Q: The target is DNA-directed RNA polymerase II subunit RPB7, from environmental samples, and a two-helix minibinder is being changed against it.

Target sequence: MYIMDDLFQTQFISEKIKVAYNRLGKDMESYFKSYVESHIEGKCRNEGYIRIGSSKVFHYSSGLLQGSDVYFTVIFEVQCCTPYEDMTLTCIVKNINKIGIRCIIQEDENPMNVFISSEHNSQLEMDKYKEGDSVQVKVLGHRYELNDTFISIIAEII

Starting binder sequence: GDDDDDEEEEEELIMMLIMFIALFRNIIQLLRALIRAVRDEDDGNDERRRRRKRRRIRMLRYFIKMVREAQKAIQEALREAKNQ

Backbone model:
């Protein structure tokens, strides 16, 4: 049994952002802040799920003119949820049926949907649980794709 | 030193550290893919094969932990470089 790391960890991510020449201004940091909030936060990318409201514009390059557009390499500091097998999660029961139990991490901005299947949990007693219960699980597998709004987790109950 | 040279050196350091952060992230992803592959291997109900499988997974997890610690150190260096 391991002491669980925080679900969200600091990550630095790089993004190439195209800005039309007529949109250039003296406050490019605000432009990039709006960009990360609208295009990256609350969604999955290769690094994992990016927490809404967590991003900072850490650094951006000099603009590179190409045609009528200017390209910037922008570095964002974000809070990122990256799943891995055998990690321990504390989650809240939302749905129960004979196939299994679906859990979430939190009601507002849920980064993960956690499925505790009866197939992987042979001694699971469905009667023991109800909506709103807090349970601990160990991750058996995970899946997410670009722009998903949550990570899918298959887990066993501890 | 020259102000232009100092800004270029800072930019180069920042981009280098970002590159290492991304590299270590990729290494961790590969190690986790290896853990999945080892877990999915058929052990044929052989206790010796199951023990070997568990040992390999433990070793891969330890390696991931070490790479993650190195990545955290690089992230700290990145913050220090920006503050210069």
């Amino acid at each position: 049994m391991y002491i669980m790391d925080d679900l969200f960890q600091t990550q630095f991510i790089s993004e190439k952002i195209k800005v039309a020449y007529n949109r250039l201004g003296k406050d490019m940091e605000s432009y990039f802040k709006s960009y990360v909030e609208s295009h990256i936060e609350g969604k999955c990318r290769n690094e994992g799920y990016i927490r809404i409201g967590s991003s900072k514009v850490f650094h951006y390059s000099s603009g590179l003119l190409q045609g009528s557009d200017v390209y910037f390499t922008v570095i964002f500091e974000v809070q990122c949820c990256t799943p891995y097998e055998d990690m321990t999660l504390t989650c809240i029961v939302k749905n129960i049926n004979k196939i299994g139990i679906r859990c979430i991490i939190q009601e507002d901005e849920n980064p993960m949907n956690v499925f505790i299947s009866s197939e992987h949990n042979s001694q699971l007693e469905m009667d023991k649980y109800k909506e709103g219960d807090s349970v601990q699980v160990k991750v058996l597998g995970h899946r997410y794709e670009l722009n998903d709004t949550f990570i899918s987790i298959i887990a066993e109950i501890i | 030193g020259d102000d232009d040279d100092d800004e270029e050196e800072e930019e180069e350091l920042i981009m280098m550290l970002i590159m290492f952060i991304a590299l270590f992230r990729n290494i961790i992803q590969l190690l986790r893919a290896l853990i999945r592959a080892v877990r999915d291997e058929d052990d044929g109900n052989d206790e010796r094969r199951r023990r070997r499988k568990r040992r390999r997974i433990r070793m891969l997890r330890y390696f991931i932990k070490m790479v993650r610690e190195a990545q955290k150190a690089i992230q700290e260096a990145l913050r220090e470089a920006k503050n210069q």

The structures are models, and whether a mutation strengthens, weakens or preserves binding was judged by computation, not measured. The first mutant carries R36A. Arg36 sits on the binder's helix 1, where it packs against the target's loop residue Glu85 and forms a salt bridge with it. What does alanine do there?

A: Binding is predicted to stay about the same, so the starting design remains the incumbent. Ala36 makes no lasting contact with the target. The lost salt bridge probably contributed little overall.

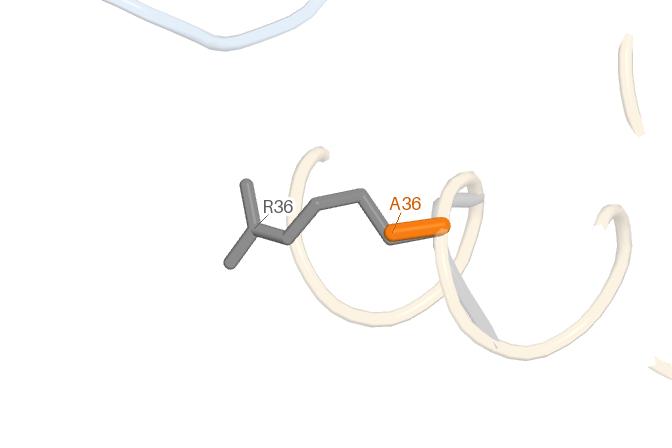
Close-up of R36A, with the old side chain in gray and the new one in orange, the old binder laid onto the new pose; no target residue is close enough to be drawn in blue. Dashes in these pictures mark polar contacts in a single prediction; the discussion ignores those that don't recur across predictions.

Q: The next mutant has two mutations, M15E on helix 1 and R68M on helix 2. In the incumbent, Met15 lightly touches the target's Thr73 and Ile75, and Arg68 grazes the target's Gln9 and Tyr84. How does the pair fare?

A: It is expected to bind about as well as the incumbent, which stays in place. Glu15 loses its touch on the target, and Met68 keeps only a light one on Gln9. Elsewhere, the binder's Arg39 gains a salt bridge with the target's Glu85, which may offset those small losses. With both mutations made together, their separate effects can't be told apart.

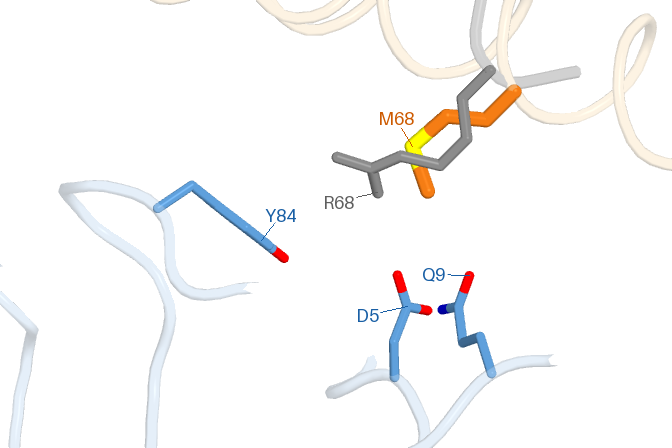
Close-up of R68M, with the target's Asp5, Gln9 and Tyr84.

Q: Now R32H, on helix 1. Arg32 packs against the target's Tyr84, a loop residue. What follows from histidine?

A: This mutant is predicted to stabilize the complex, and it becomes the new incumbent, so His32 is carried forward. His32 still packs against Tyr84. A likely reason is that a flat aromatic ring suits a tyrosine neighbor better than a long, flexible arginine does.

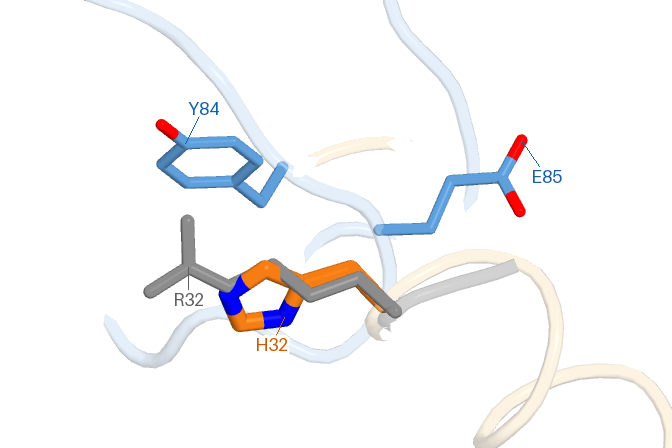
Close-up of R32H, the old binder laid onto the new pose, with the target's Tyr84 and Glu85.

Q: Near the end of helix 2, Lys82 packs against the target's Phe58 and hydrogen-bonds to the target's His59. K82E reverses its charge. What happens?

A: The complex is predicted to be strongly destabilized, and the incumbent keeps Lys82. The model no longer settles on a trustworthy arrangement, so there are no new contacts to interpret. The likely problem is the swap of a long, positive side chain for a shorter, negative one.

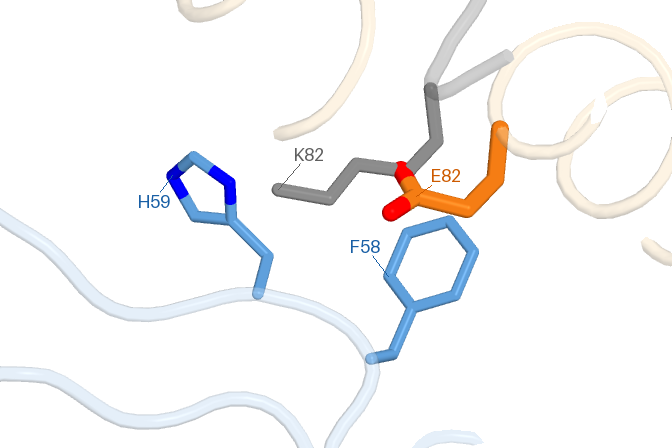
Close-up of K82E, with the target's Phe58 and His59.

Q: Glu11, near the start of helix 1, packs against that same target histidine, His59. What if E11A trims it away?

A: E11A is expected to be a far weaker binder, so Glu11 stays. Ala11 only brushes His59. On helix 2, Lys82 trades its hydrogen bond to His59 for one to the backbone of the target's Phe58, and Arg79 stops packing against the target's Phe12. Alanine has neither the reach nor the negative charge of glutamate, and that probably accounts for much of the loss.

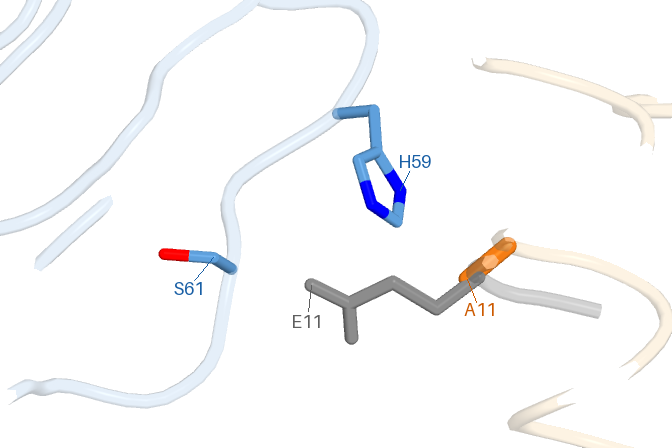
Close-up of E11A, with the target's His59 and Ser61.

Q: Another pair falls on helix 1: H32N and R39H. His32 packs against the target's Tyr84, while Arg39 forms a salt bridge with the target's Asp86. What is the verdict?

A: The double mutant is expected to be a weaker binder, and the incumbent stands. Asn32 touches Tyr84 only lightly, and His39 merely grazes Asp86, with no salt bridge. Losing an aromatic ring at one position and a dependable positive charge at the other could each hurt, but the pair doesn't show which matters more.

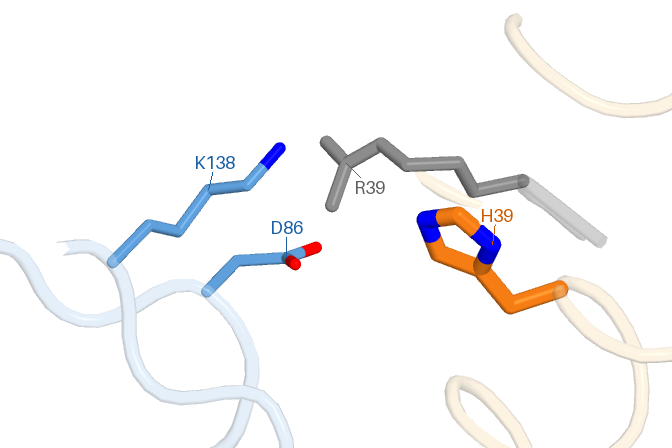
Close-up of R39H, with the target's Asp86 and Lys138.

Q: Next come Q29Y on helix 1 and L78F on helix 2. Gln29 has no lasting contact with the target, whereas Leu78 packs against the target's Phe12 and Phe58. Does more aromatic surface help?

A: No, this mutant is predicted to destabilize the complex, and both mutations are dropped. Tyr29 finds no steady partner, and Phe78 touches Phe12 and Phe58 only lightly. The whole pose shifts: the binder's Leu17 now packs against the target's Phe12, Phe58 and Ile75, but Met15 loses Ile75, Ile18 loses Phe12, and Arg25 loses its hydrogen bond to the target's Gln11. Phenylalanine may be too bulky for leucine's place, though the pairing leaves that unproven.

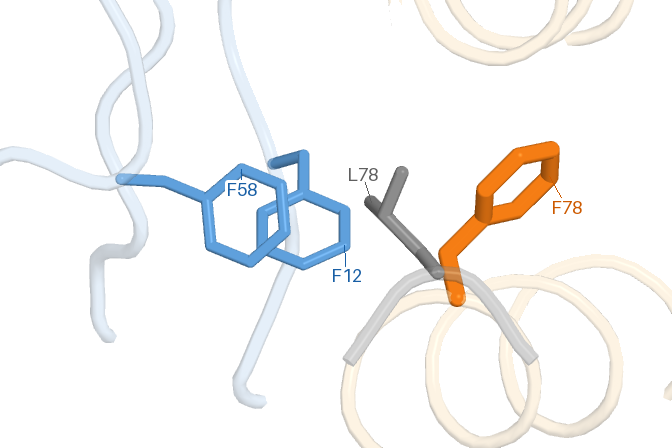
Close-up of L78F, with the target's Phe12 and Phe58.

Q: Two helix 1 residues are changed together in I18V and I21T. Ile18 packs against the target's Phe12 and Ile75, and Ile21 against Phe12. How does this mutant compare?

A: It is predicted to stabilize the complex and becomes the incumbent, carrying Val18 and Thr21 alongside His32. Yet the contacts don't plainly explain why. Val18 keeps Ile75 but gives up Phe12, which Thr21 only brushes, and Arg79 also stops packing there. In return, Arg36 packs against the target's Glu85, and Lys82 hydrogen-bonds to the backbone of the target's Phe58. Neither mutation can be given the credit alone.

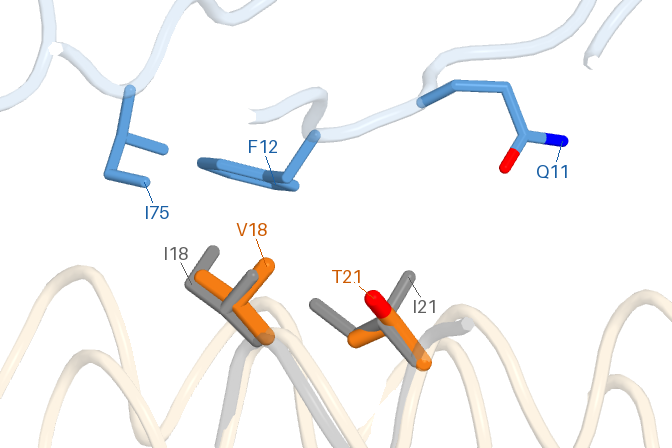
Close-up of I18V and I21T, with the target's Gln11, Phe12 and Ile75.

Q: With that incumbent, Arg36 packs against the target's Glu85. What does R36I do?

A: Binding is predicted to hold steady, with no gain to carry forward, so Arg36 remains. Ile36 still packs against Glu85. As with alanine earlier, giving up the positive charge here appears to cost little.

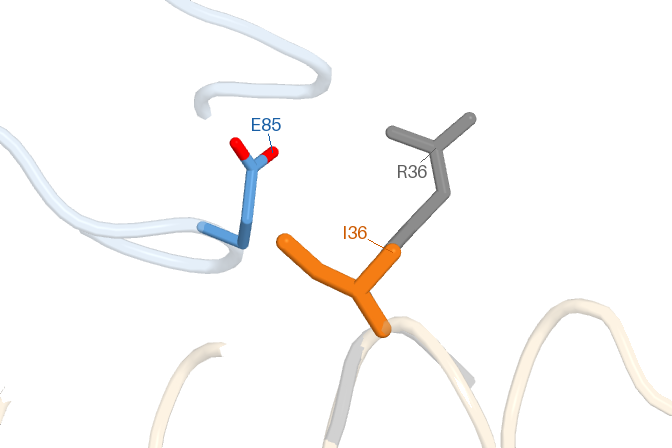
Close-up of R36I, the old binder laid onto the new pose, with the target's Glu85.

Q: The next mutant combines V18L and D40R, both on helix 1. Val18 packs against the target's Ile75, and Asp40 has no steady contact with the target. What is the result?

A: It is expected to be a much weaker binder, and the incumbent keeps Val18 and Asp40. The contacts alone wouldn't suggest so large a drop: Leu18 packs against both Phe12 and Ile75 of the target, while Arg40 touches nothing steadily. Met15 does lose its packing on Ile75, and Arg39 now lies near the target's Lys138, a like charge. The blame can't be divided between the two mutations.

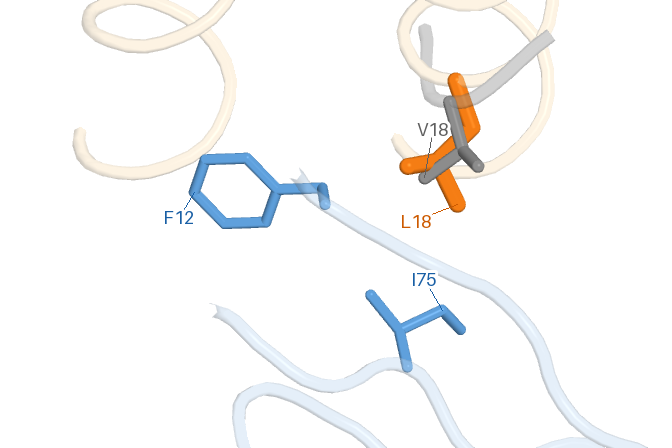
Close-up of V18L, with the target's Phe12 and Ile75.

Q: R36F puts an aromatic side chain where Arg36 packs against the target's Glu85. Does it change the ranking?

A: It is predicted to leave binding about the same, so the incumbent stands. Phe36 packs against Glu85 and also reaches the target's Leu140. Meanwhile Arg39 comes close to the target's Lys138, and that repulsion may cancel the benefit of the added greasy contact.

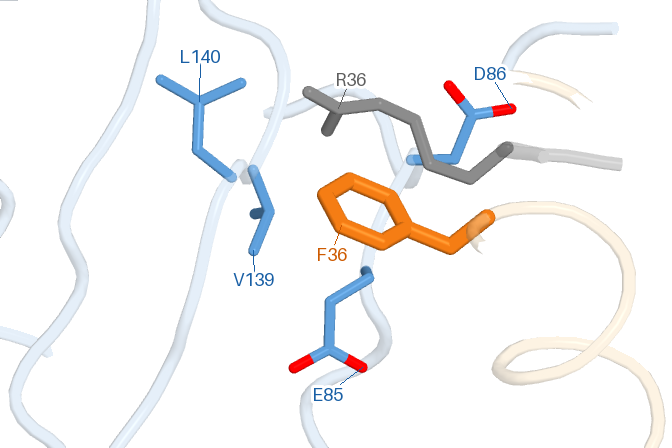
Close-up of R36F, with the target's Glu85, Asp86, Val139 and Leu140.

Q: I14S and Q75W arrive together. Ile14, on helix 1, packs against the target's His59. Gln75, on helix 2, packs against the target's Thr10 and Phe12 and hydrogen-bonds to the backbone of Thr10. What becomes of the interface?

A: The complex is predicted to be strongly destabilized, and both original residues stay. The model gives no reliable placement for the mutant, so its contacts can't be read. Serine is small and polar where isoleucine offered greasy bulk, and tryptophan is far larger than glutamine. Either change might be responsible.

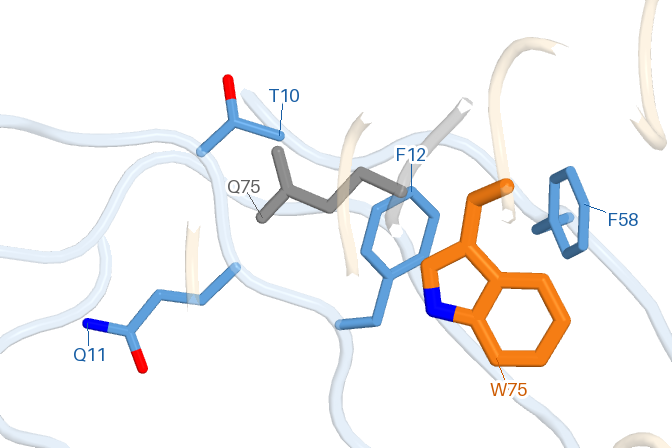
Close-up of Q75W, with the target's Thr10, Gln11, Phe12 and Phe58.

Q: Another helix 1 pair is Q29K with R36A. Gln29 lightly touches the target's Thr82, and Arg36 packs against the target's Glu85. Where does this one land?

A: This mutant is expected to be a stronger binder and is the new incumbent, so Lys29 and Ala36 are carried forward. Lys29 packs against the target's Tyr84, while Ala36 only skims Glu85. Arg39 sits near the like-charged Lys138 of the target, evidently a tolerable cost in the prediction. Because R36A alone made little difference in the starting design, Lys29 is the likelier source of the gain, though it was not tested by itself.

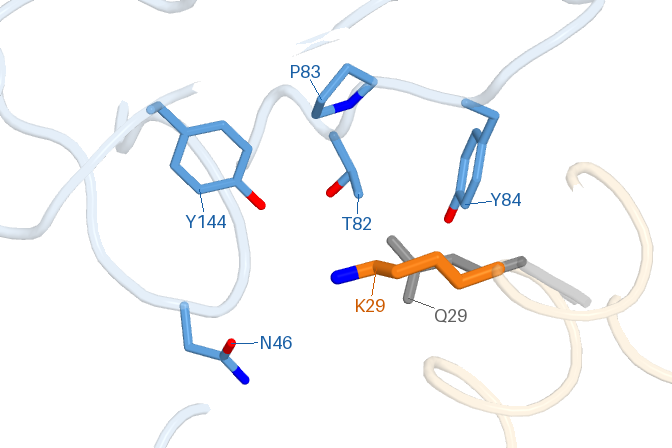
Close-up of Q29K, with the target's Asn46, Thr82, Pro83, Tyr84 and Tyr144.

Q: Methionine now goes in at two helix 1 positions, I14M and K29M. Ile14 packs against the target's His59, and Lys29 against the target's Tyr84. Is methionine an adequate stand-in?

A: Apparently not: the double mutant is predicted to destabilize the complex, and the incumbent is kept. Met14 still packs against His59 and Met29 against Tyr84, so the contacts don't show what was lost. One possibility is the missing positive charge at position 29, but the change at 14 could matter as well.

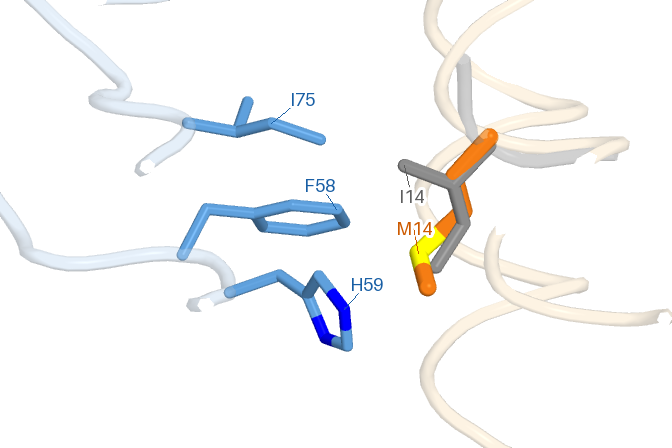
Close-up of I14M, with the target's Phe58, His59 and Ile75.

Q: I74T is on helix 2, where Ile74 has no steady contact with the target. What does the prediction say?

A: Binding is expected to be preserved, and the incumbent keeps Ile74. Thr74 makes no steady contact either. A position that doesn't meet the target would be expected to have little direct influence on binding.

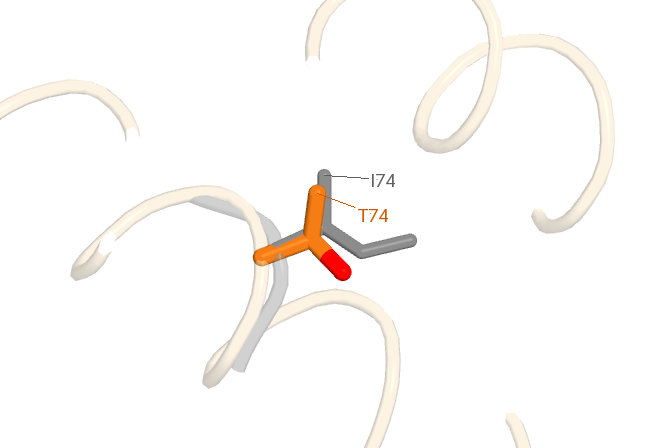
Close-up of I74T; no target residue is close enough to be drawn.

Q: R79E and K82I change two neighbors on helix 2. Arg79 forms a salt bridge with the target's Glu77. Lys82 packs against the target's Phe58 and His59 and hydrogen-bonds to the backbone of Phe58. How does this mutant do?

A: It is expected to be a far weaker binder, and both positive residues are retained. No dependable pose emerges. Glu79 would bring a negative charge toward Glu77, which should repel it, and Ile82 can't supply lysine's hydrogen bond. Their shares of the loss remain unknown, although K82E on its own was also predicted to be very damaging.

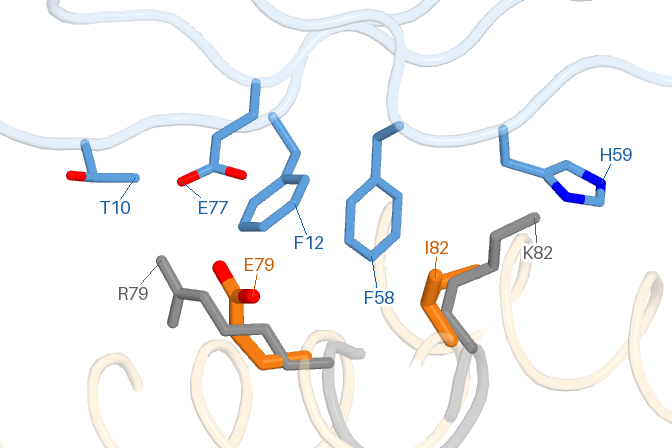
Close-up of R79E and K82I, with the target's Thr10, Phe12, Phe58, His59 and Glu77.

Q: On helix 1, V18M and I28M are tried together. Val18 packs against the target's Ile75, and Ile28 against the target's Tyr84. Does either longer side chain pay off?

A: Together they are predicted to make no real difference, so the incumbent is unchanged. Met18 packs against Phe12, Ile13 and Ile75 of the target, and Met28 stays against Tyr84. The extra contacts bring no predicted gain, perhaps because flexible methionines give up some freedom when they pack.

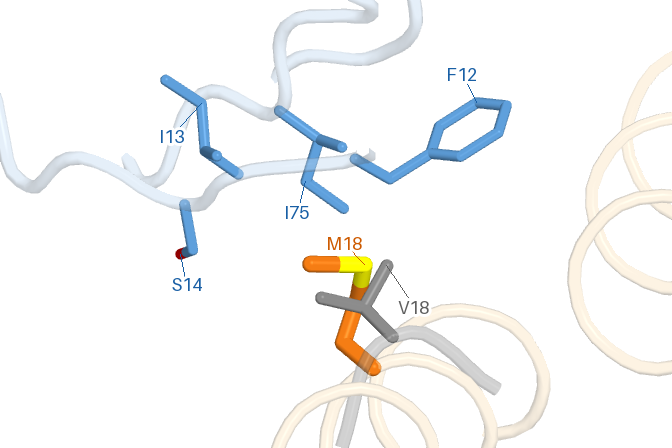
Close-up of V18M, with the target's Phe12, Ile13, Ser14 and Ile75.

Q: Q71N and Q75K both fall on helix 2. Gln71 brushes the target's Gln11, while Gln75 packs against Thr10 and Phe12 of the target and hydrogen-bonds to the backbone of Thr10. What does this mutant achieve?

A: It is expected to match the incumbent, which is not replaced. Asn71, with its shorter side chain, loses steady contact. Lys75 keeps the hydrogen bond to Thr10's backbone and the packing on Phe12, which may be why the change is tolerated. On helix 1, Ala36 now packs against the target's Glu85.

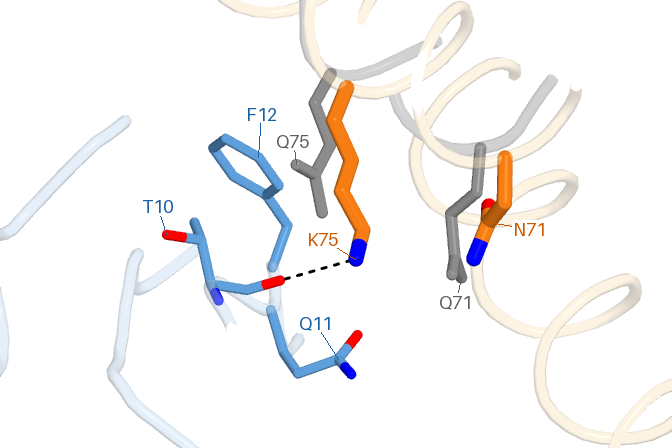
Close-up of Q75K and Q71N, with the target's Thr10, Gln11 and Phe12.

Q: Which design is best overall, and how far has it come?

A: The best is the mutant that added Q29K and R36A to R32H, I18V and I21T. It is predicted to be a far stronger binder than the starting design, with a confidently modelled interface.

Final binder sequence: GDDDDDEEEEEELIMMLVMFTALFRNIIKLLHALIAAVRDEDDGNDERRRRRKRRRIRMLRYFIKMVREAQKAIQEALREAKNQ

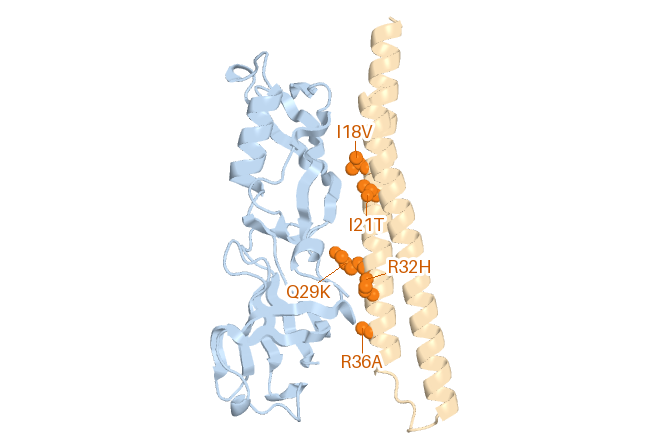
The whole final complex, with the target in pale blue, the binder in pale orange, and the side chains that differ from the start as orange spheres.

Q: What, then, does this target want from a binder?

A: The predictions favor positive side chains facing the target's acidic residues: Arg79 toward Glu77, and Arg39 and Arg61 toward Asp86. Arg61 was never varied, and Arg39 and Arg79 changed only in pairs, so their individual worth is inferred. Around the target's Phe58 and His59, the clearest lessons are to keep Lys82 and Glu11, since K82E and E11A were each very damaging alone in the predictions.

Beside the target's Tyr84, an aromatic His32 is favored over arginine, and Lys29 looks helpful, though it was never isolated. Greasy side chains suit Ile14, facing His59, and Leu78, between Phe12 and Phe58, but their replacements were tested only in pairs. Position 18 accepts valine and, alongside I28M, methionine; leucine is doubtful because it appeared only with D40R. Position 75 seems to want a polar side chain that reaches Thr10's backbone: glutamine serves, and lysine was tolerated alongside Q71N.

Position 36 is permissive, with arginine, alanine, isoleucine and phenylalanine all predicted to perform similarly. What to avoid is negative charge at 79 or 82, loss of Glu11, and the assumption that more contact means tighter binding: several mutants here gained contacts without any predicted benefit.